The starting design was a 116-residue nanobody modelled against an arginine-rich surface of the FMN reductase (NADH) RutF. All structures and binding effects described here were computed, and none was measured.

Target sequence: MDISVNHAPHIIPVIDRQAFRDGMSRVGAAVHIITTAGVAGRAGFTATAVTSVSDDPPTVLVCLNRTGRTASVLTENQVFCVNTLAAAHQPLADVFAGRGGLAGEERFGHGEWDSLATGAPALVGALVAFDCRVVDFRPVATHQILIGQVEAVRLGPSQPALLYAERAYRQL

Starting nanobody: QLQLVESGGGLVQAGGSLRLSCTASGSTDQMGWFRQGPGKEREFVAVILVYTGKTYYVDSVKGRFTISRDNAKNTLYLQMNSLKSEDTAVYYCAASDDEFGDAYYWGKGTRVTVSS

A model of the two together, with the target as the first chain:
Amino acid sequence: MDISVNHAPHIIPVIDRQAFRDGMSRVGAAVHIITTAGVAGRAGFTATAVTSVSDDPPTVLVCLNRTGRTASVLTENQVFCVNTLAAAHQPLADVFAGRGGLAGEERFGHGEWDSLATGAPALVGALVAFDCRVVDFRPVATHQILIGQVEAVRLGPSQPALLYAERAYRQL
Amino acid sequence: QLQLVESGGGLVQAGGSLRLSCTASGSTDQMGWFRQGPGKEREFVAVILVYTGKTYYVDSVKGRFTISRDNAKNTLYLQMNSLKSEDTAVYYCAASDDEFGDAYYWGKGTRVTVSS
């Protein structure tokens, strides 16, 4: 018996957005560049909202803002690569975060990129590249949760990881 | 939805100065200025990271323009000095409420005309 289904719509108090953002700043996270290529062109963005879902089959998720240009490009291409960054990649993370004003294809003039199985750009020298095909997605509030089944993995050289915590880059 | 309201545009002689302002209606992680000159695509001018204060500029304005922010008023400024005729454009305030966001909210723009 599932007693949780006996619900009326809950009135859920909305906490202060800044309080939430301050809390999330304490959650240390690896820094990645999420990339895509295909009929809609190439795009990529820096992200921390990436996690493993399952290893059977190998599956990850990524959260991205629904209103961004990269979201529409990725949604049309249906493939993406998760490029997990080393500490030395901090300048590249800034480029793919839009710092310095480059957008879209211009960003790929920085870093060295090839591809694995899906055609999505894979960063040469990333700690790891997870090359994925979108198998599901779900819009939630301002964002989309993209579910990707991993088609290829490439491990790069062992080196300190790039992290983000307390609103600053860190390394481990 | 984040709202951005610009002000401070106008007509100014080459070599002169002008200060643009932009007030944001809510929390932001990045705020910046873009511009669109006659017959041109919108281009990046400057951005400031809200929490660290780190700034980035397009090369053509370095040394002449200064981006800054008043945290208490949630107001972004662009101090434009040594203006040139090529600085003539509609200037747009932009902001993102994501730390690494690829999506900007945009103001309606404010016109700057630099007469030679």

Residues are numbered sequentially along each chain, without an antibody scheme. Binder Phe100 lay against target Thr46, Thr48, Ala97, Arg99, Tyr164 and Tyr169. Binder Asp29, Asp97 and Asp102 formed salt bridges with target Arg21, Arg17 and Arg107, respectively. Binder Tyr51 rested on target Arg167, and binder Leu49 and Tyr56 on target Arg99.

## Asp98Arg

With Asp98Arg, the nanobody was predicted to be a looser partner. The aspartate had grazed target His143, and arginine only grazed that residue and Thr142. These contacts did not explain the loss, although reversing the charge near a positive surface may have been unfavorable.

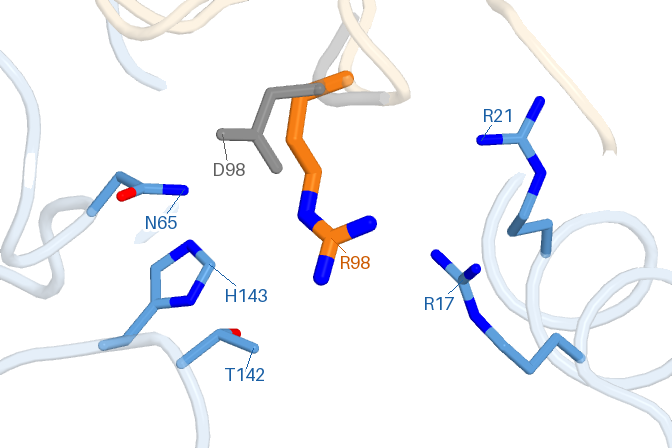
Asp98Arg is shown with the old side chain gray, the new one orange, and target residues including Thr142 and His143 blue. The close-ups each come from a single predicted structure, whose polar contacts are dashed; the description keeps to bonds found in a majority of the models.

## Asp102Pro

When Asp102Pro was applied, modelled binding weakened greatly. The aspartate had hydrogen-bonded to target Thr70 and paired with Arg107, whereas proline merely leaned on target Asn65. Binder Phe100 also lost contact with target Arg99. Proline lacks both a charge and a backbone NH, and it may have distorted the loop.

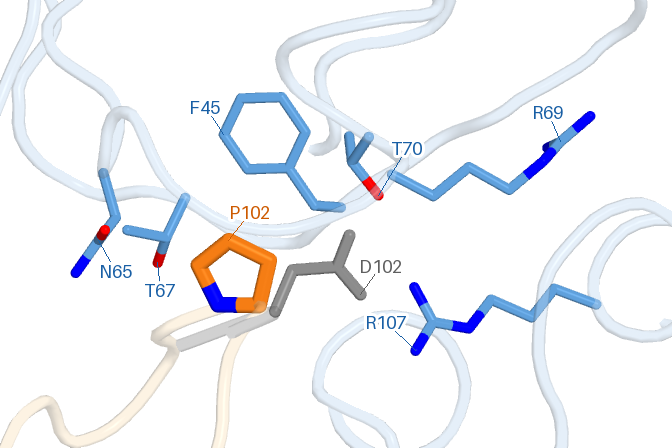
Asp102Pro is shown beside target Asn65, Thr70 and Arg107.

## Phe100Ala

In predicted binding, Phe100Ala was a large step backward. The ring had spanned the target's Thr46, Tyr164 and neighboring residues, a surface that a methyl group cannot cover. The variant could not be placed reliably, which suggested that the ring anchored the complex.

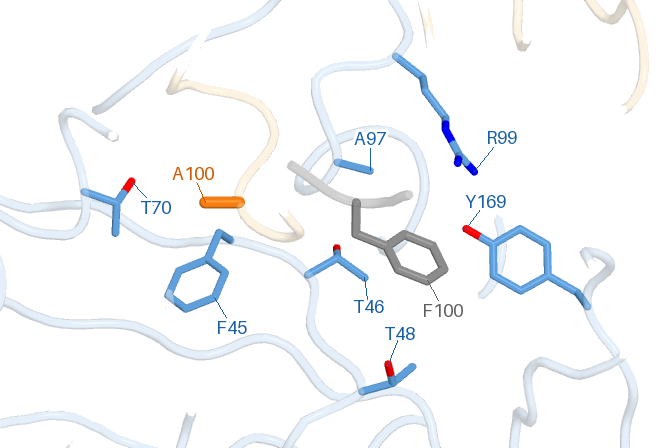
Phe100Ala is overlaid on the earlier pose, among target Thr46, Thr48, Ala97, Arg99 and Tyr169.

## Tyr56Asp

Tyr56Asp made the nanobody a looser partner in the model. Tyrosine had hydrogen-bonded to target Asp94 and lain against Arg99, while the shorter aspartate kept no consistent contact. New contacts elsewhere, including binder Phe34 with target Gly101, apparently did not compensate.

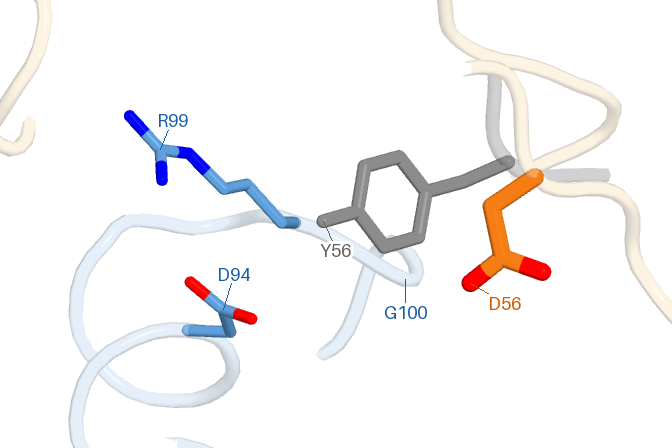
Tyr56Asp is shown with target Asp94, Arg99 and Gly100.

## Lys54Tyr

With Lys54Tyr, binding was expected to remain about the same. Lysine had only brushed target Asp94, and tyrosine found no lasting partner, so little seemed to be at stake here. The starting design remained the baseline.

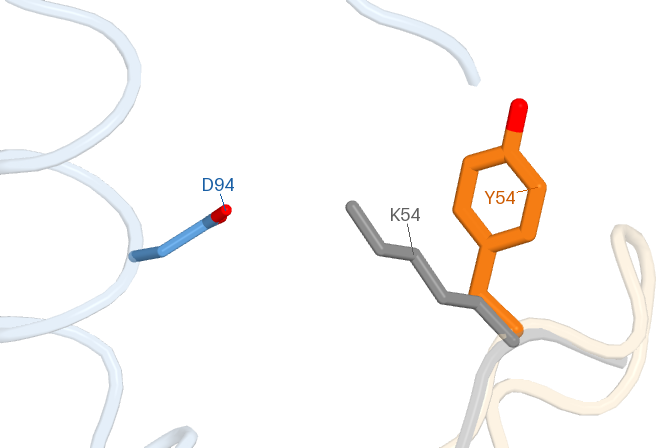
Lys54Tyr is shown near target Asp94.

## Asp97Tyr

In computed binding, Asp97Tyr was an improvement, and it entered the baseline. A salt bridge to target Arg17 gave way to packing against both Arg17 and Arg21, plausibly because an aromatic face suits arginine's flat guanidinium group.

Binder Ser27 and Glu99 gained hydrogen bonds to target Arg21 and Tyr164, respectively. Meanwhile, binder Tyr56 lost its bond to target Asp94, binder Asp102 its salt bridge, and binder Phe100 its contact with target Thr48.

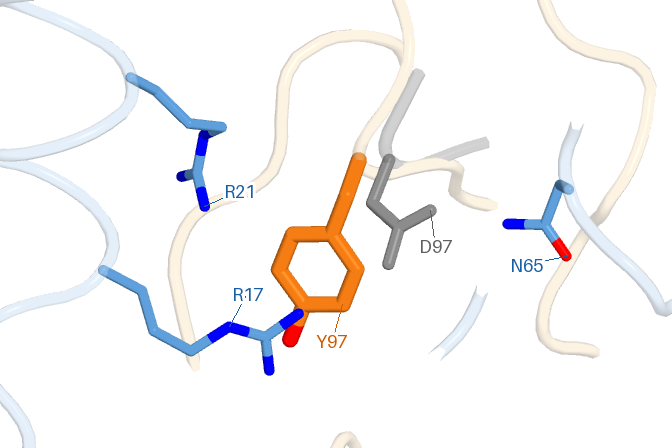
Asp97Tyr is shown beside target Arg17, Arg21 and Asn65.

## Tyr56Gln

Engineering in Tyr56Gln gave a far looser predicted partner. Glutamine kept the tyrosine's contact with target Arg99, added packing on Gly100 and hydrogen-bonded to that glycine's backbone. The contacts therefore did not account for the loss, though a flexible amide may be a poor replacement for a broad ring.

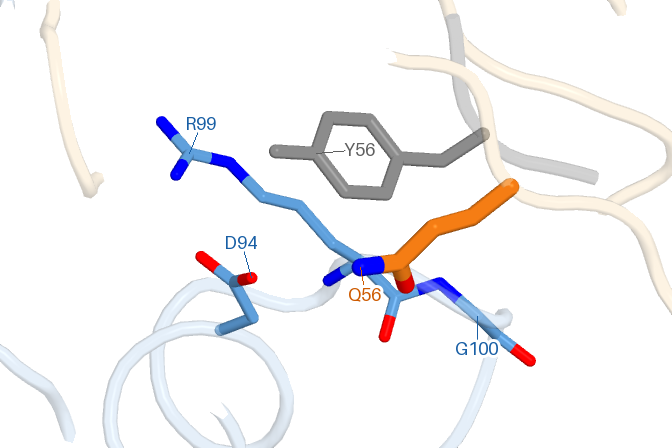
Tyr56Gln is shown with target Asp94, Arg99 and Gly100.

## Tyr56Ala

When Tyr56Ala was applied, predicted binding weakened. Alanine scarcely reached target Arg99 and Gly100, giving up the ring's packing on the arginine. It cost less than glutamine, suggesting that an unsuitable side chain here could be worse than a small one.

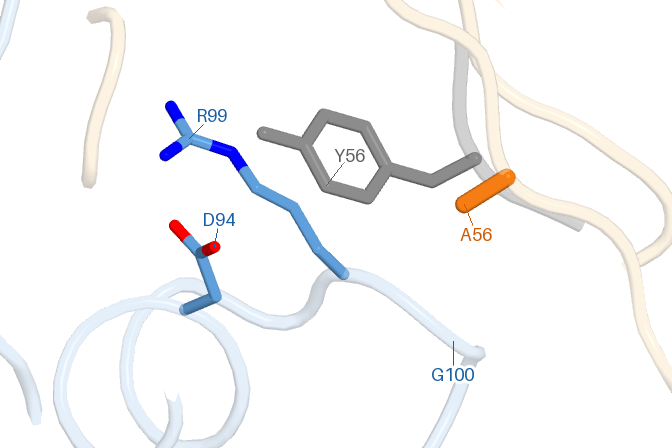
Tyr56Ala is shown near target Asp94, Arg99 and Gly100.

## Asp102Glu

Asp102Glu improved on the baseline in modelled binding and was carried forward. In place of the aspartate's hydrogen bond to target Thr70, glutamate lay against target Phe45 and made a backbone-to-backbone hydrogen bond with Arg69. Binder Phe100 regained contact with target Thr48. The extra methylene may have let the loop settle better while keeping its charge.

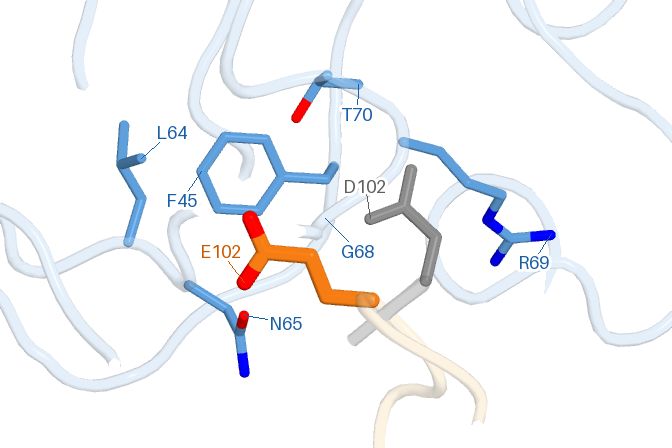
Asp102Glu is shown among target Phe45, Arg69 and Thr70.

## Tyr51Arg

With Tyr51Arg, the target was predicted to hold the nanobody more loosely. Tyrosine had hydrogen-bonded to target Gln18 and rested on Arg167. Arginine gained a salt bridge to target Asp22 but brought its charge close to Arg167. That repulsion and the lost hydrogen bond probably outweighed the gain.

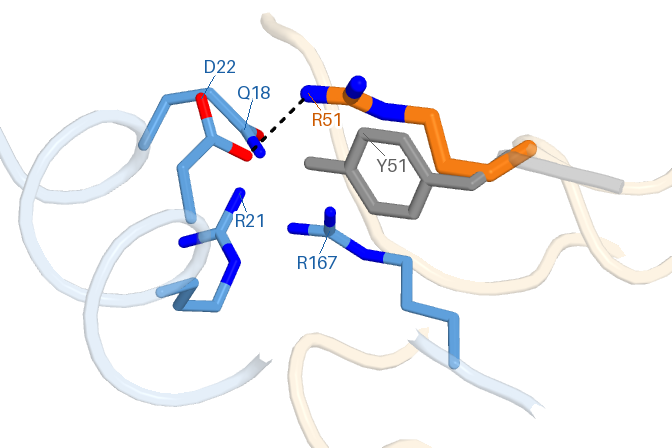
Tyr51Arg is shown with target Gln18, Asp22 and Arg167.

## Tyr56Lys

Tyr56Lys sharply weakened computed binding. Lysine lay on target Gly100 instead of Arg99, and new hydrogen bonds from binder Glu102 did not rescue the design. A positive charge beside the arginine may have added to the cost of removing the ring, a loss common to every substitution here.

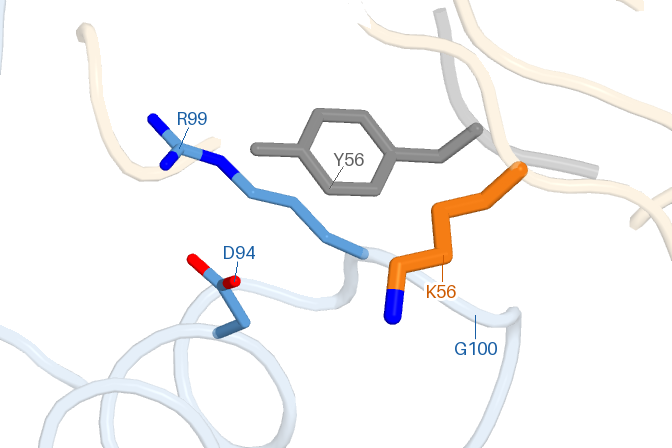
Tyr56Lys is shown beside target Asp94, Arg99 and Gly100.

## Tyr104Lys

In predicted binding, Tyr104Lys fell far behind the baseline. Tyrosine had made only glancing contact with target Arg69, yet the variant had no dependable pose. So light a contact did not explain the result; the ring may have supported the binder's loop, or the added charge may have been repelled.

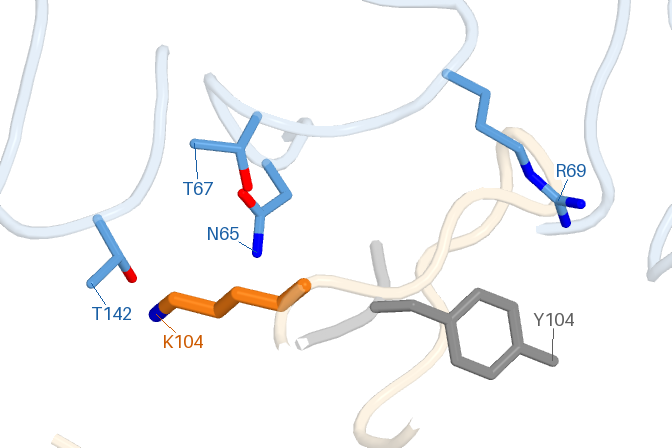
Tyr104Lys is overlaid on the earlier pose, near target Asn65, Thr67 and Arg69.

## Ala103Arg

Ala103Arg produced a looser partner in the model. Both side chains rested on target Asn65, but other contacts shifted. Binder Tyr56 engaged target Asp94, while binder Ser27 lost its bond to target Arg21 and binder Tyr97 its packing on target Arg17. The bulkier residue may have displaced the nanobody.

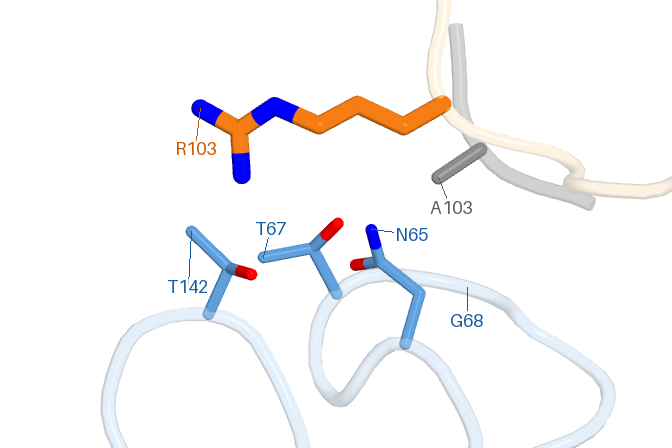
Ala103Arg is shown with target Asn65, Thr67 and Gly68.

## Leu49Met

When Leu49Met was applied, predicted binding was essentially unchanged. Methionine lay against target Arg99 as leucine had, so these similarly sized hydrophobic side chains appeared interchangeable. The baseline kept leucine.

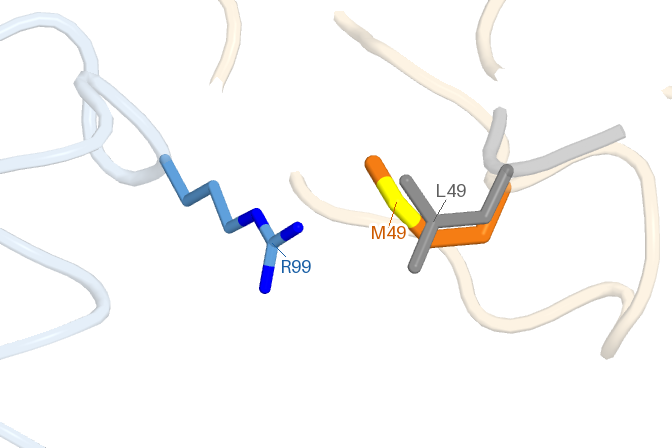
Leu49Met is shown beside target Arg99.

## Gln30Leu

Gln30Leu was a step forward in computed binding and joined the baseline. Glutamine had only skimmed target Arg99, and leucine made no persistent contact, so the benefit was probably indirect. The adjacent binder Asp29 gained packing on target Arg21 and a salt bridge to Arg167, while binder Phe100 recovered contact with target Arg99.

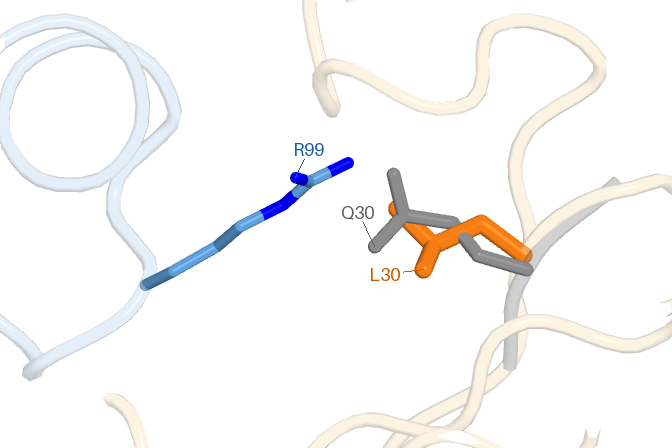
Gln30Leu is shown near target Arg99.

## Tyr97Asp

The reversion Tyr97Asp made the nanobody a looser predicted partner. Aspartate formed salt bridges with target Arg17 and Arg21, where the ring had packed, but the contacts just gained by binder Asp29 and Phe100 disappeared. Tyrosine was thus preferred to aspartate in two different backgrounds.

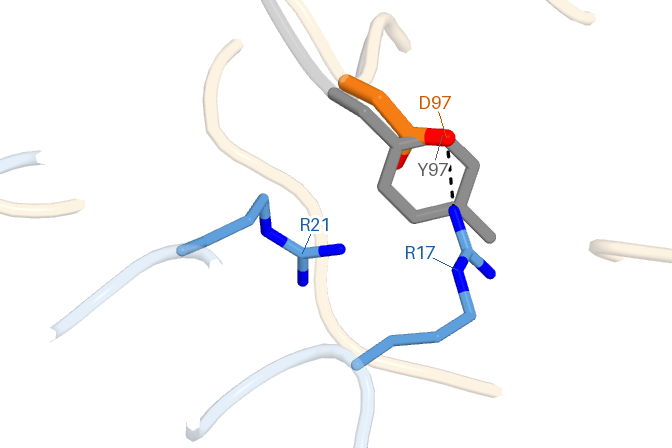
Tyr97Asp is shown with target Arg17 and Arg21.

## Phe100Tyr

With Phe100Tyr, binding was expected to weaken greatly. The ring kept target Thr46, Ala97 and Tyr164 and gained Thr48, but lost Arg99 and Tyr169. Binder Asp29 also lost its salt bridge to target Arg167. The site probably lacked room or a polar partner for the added hydroxyl.

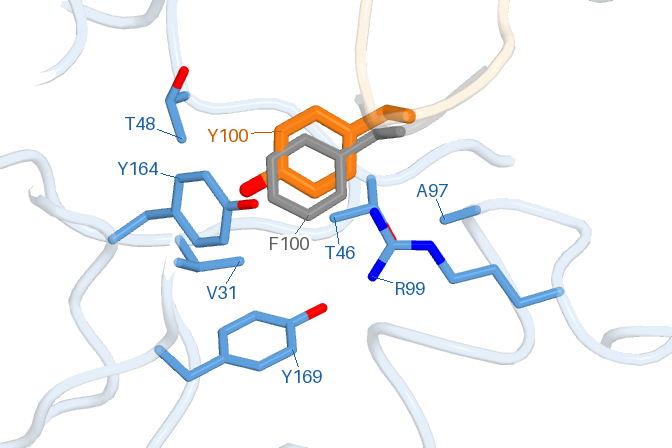
Phe100Tyr is shown among target Thr46, Thr48, Ala97, Arg99, Tyr164 and Tyr169.

## What the predictions favor

The best design carried Gln30Leu/Asp97Tyr/Asp102Glu. Its predicted binding was far better than that of the start, and its interface was modelled with confidence.

Final nanobody: QLQLVESGGGLVQAGGSLRLSCTASGSTDLMGWFRQGPGKEREFVAVILVYTGKTYYVDSVKGRFTISRDNAKNTLYLQMNSLKSEDTAVYYCAASYDEFGEAYYWGKGTRVTVSS

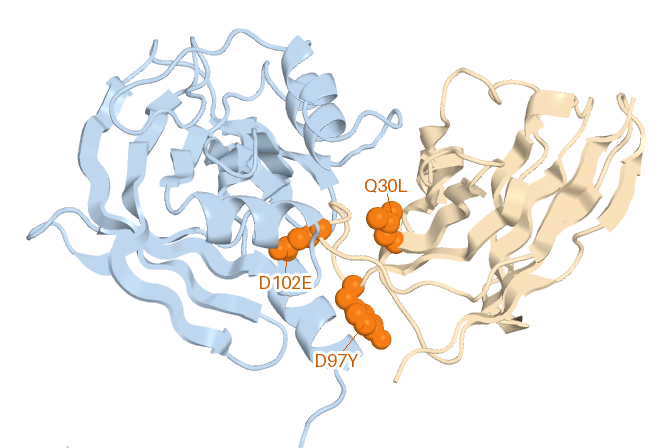
The final complex is shown with the target pale blue, the binder pale orange and the substituted side chains as orange spheres.

The predictions favor a binder that meets this target's arginines with aromatic rings: Tyr97 on target Arg17 and Arg21, Tyr51 on target Arg167, and Tyr56 on target Arg99. Binder position 100 calls for phenylalanine, with neither truncation nor an added hydroxyl tolerated.

Glutamate is preferred at binder position 102, where it finally lay against target Leu64 and Asn65 and hydrogen-bonded to the Asn65 backbone. Binder Leu30 and Tyr104 are favored despite little direct contact, the leucine perhaps by helping binder Asp29 bridge target Arg21 and Arg167.

Binder positions 49 and 54 accepted the substitutions tried. The predictions argue against proline at 102, against removing the ring at 56, and against introducing positive side chains at 51, 56, 98, 103 or 104.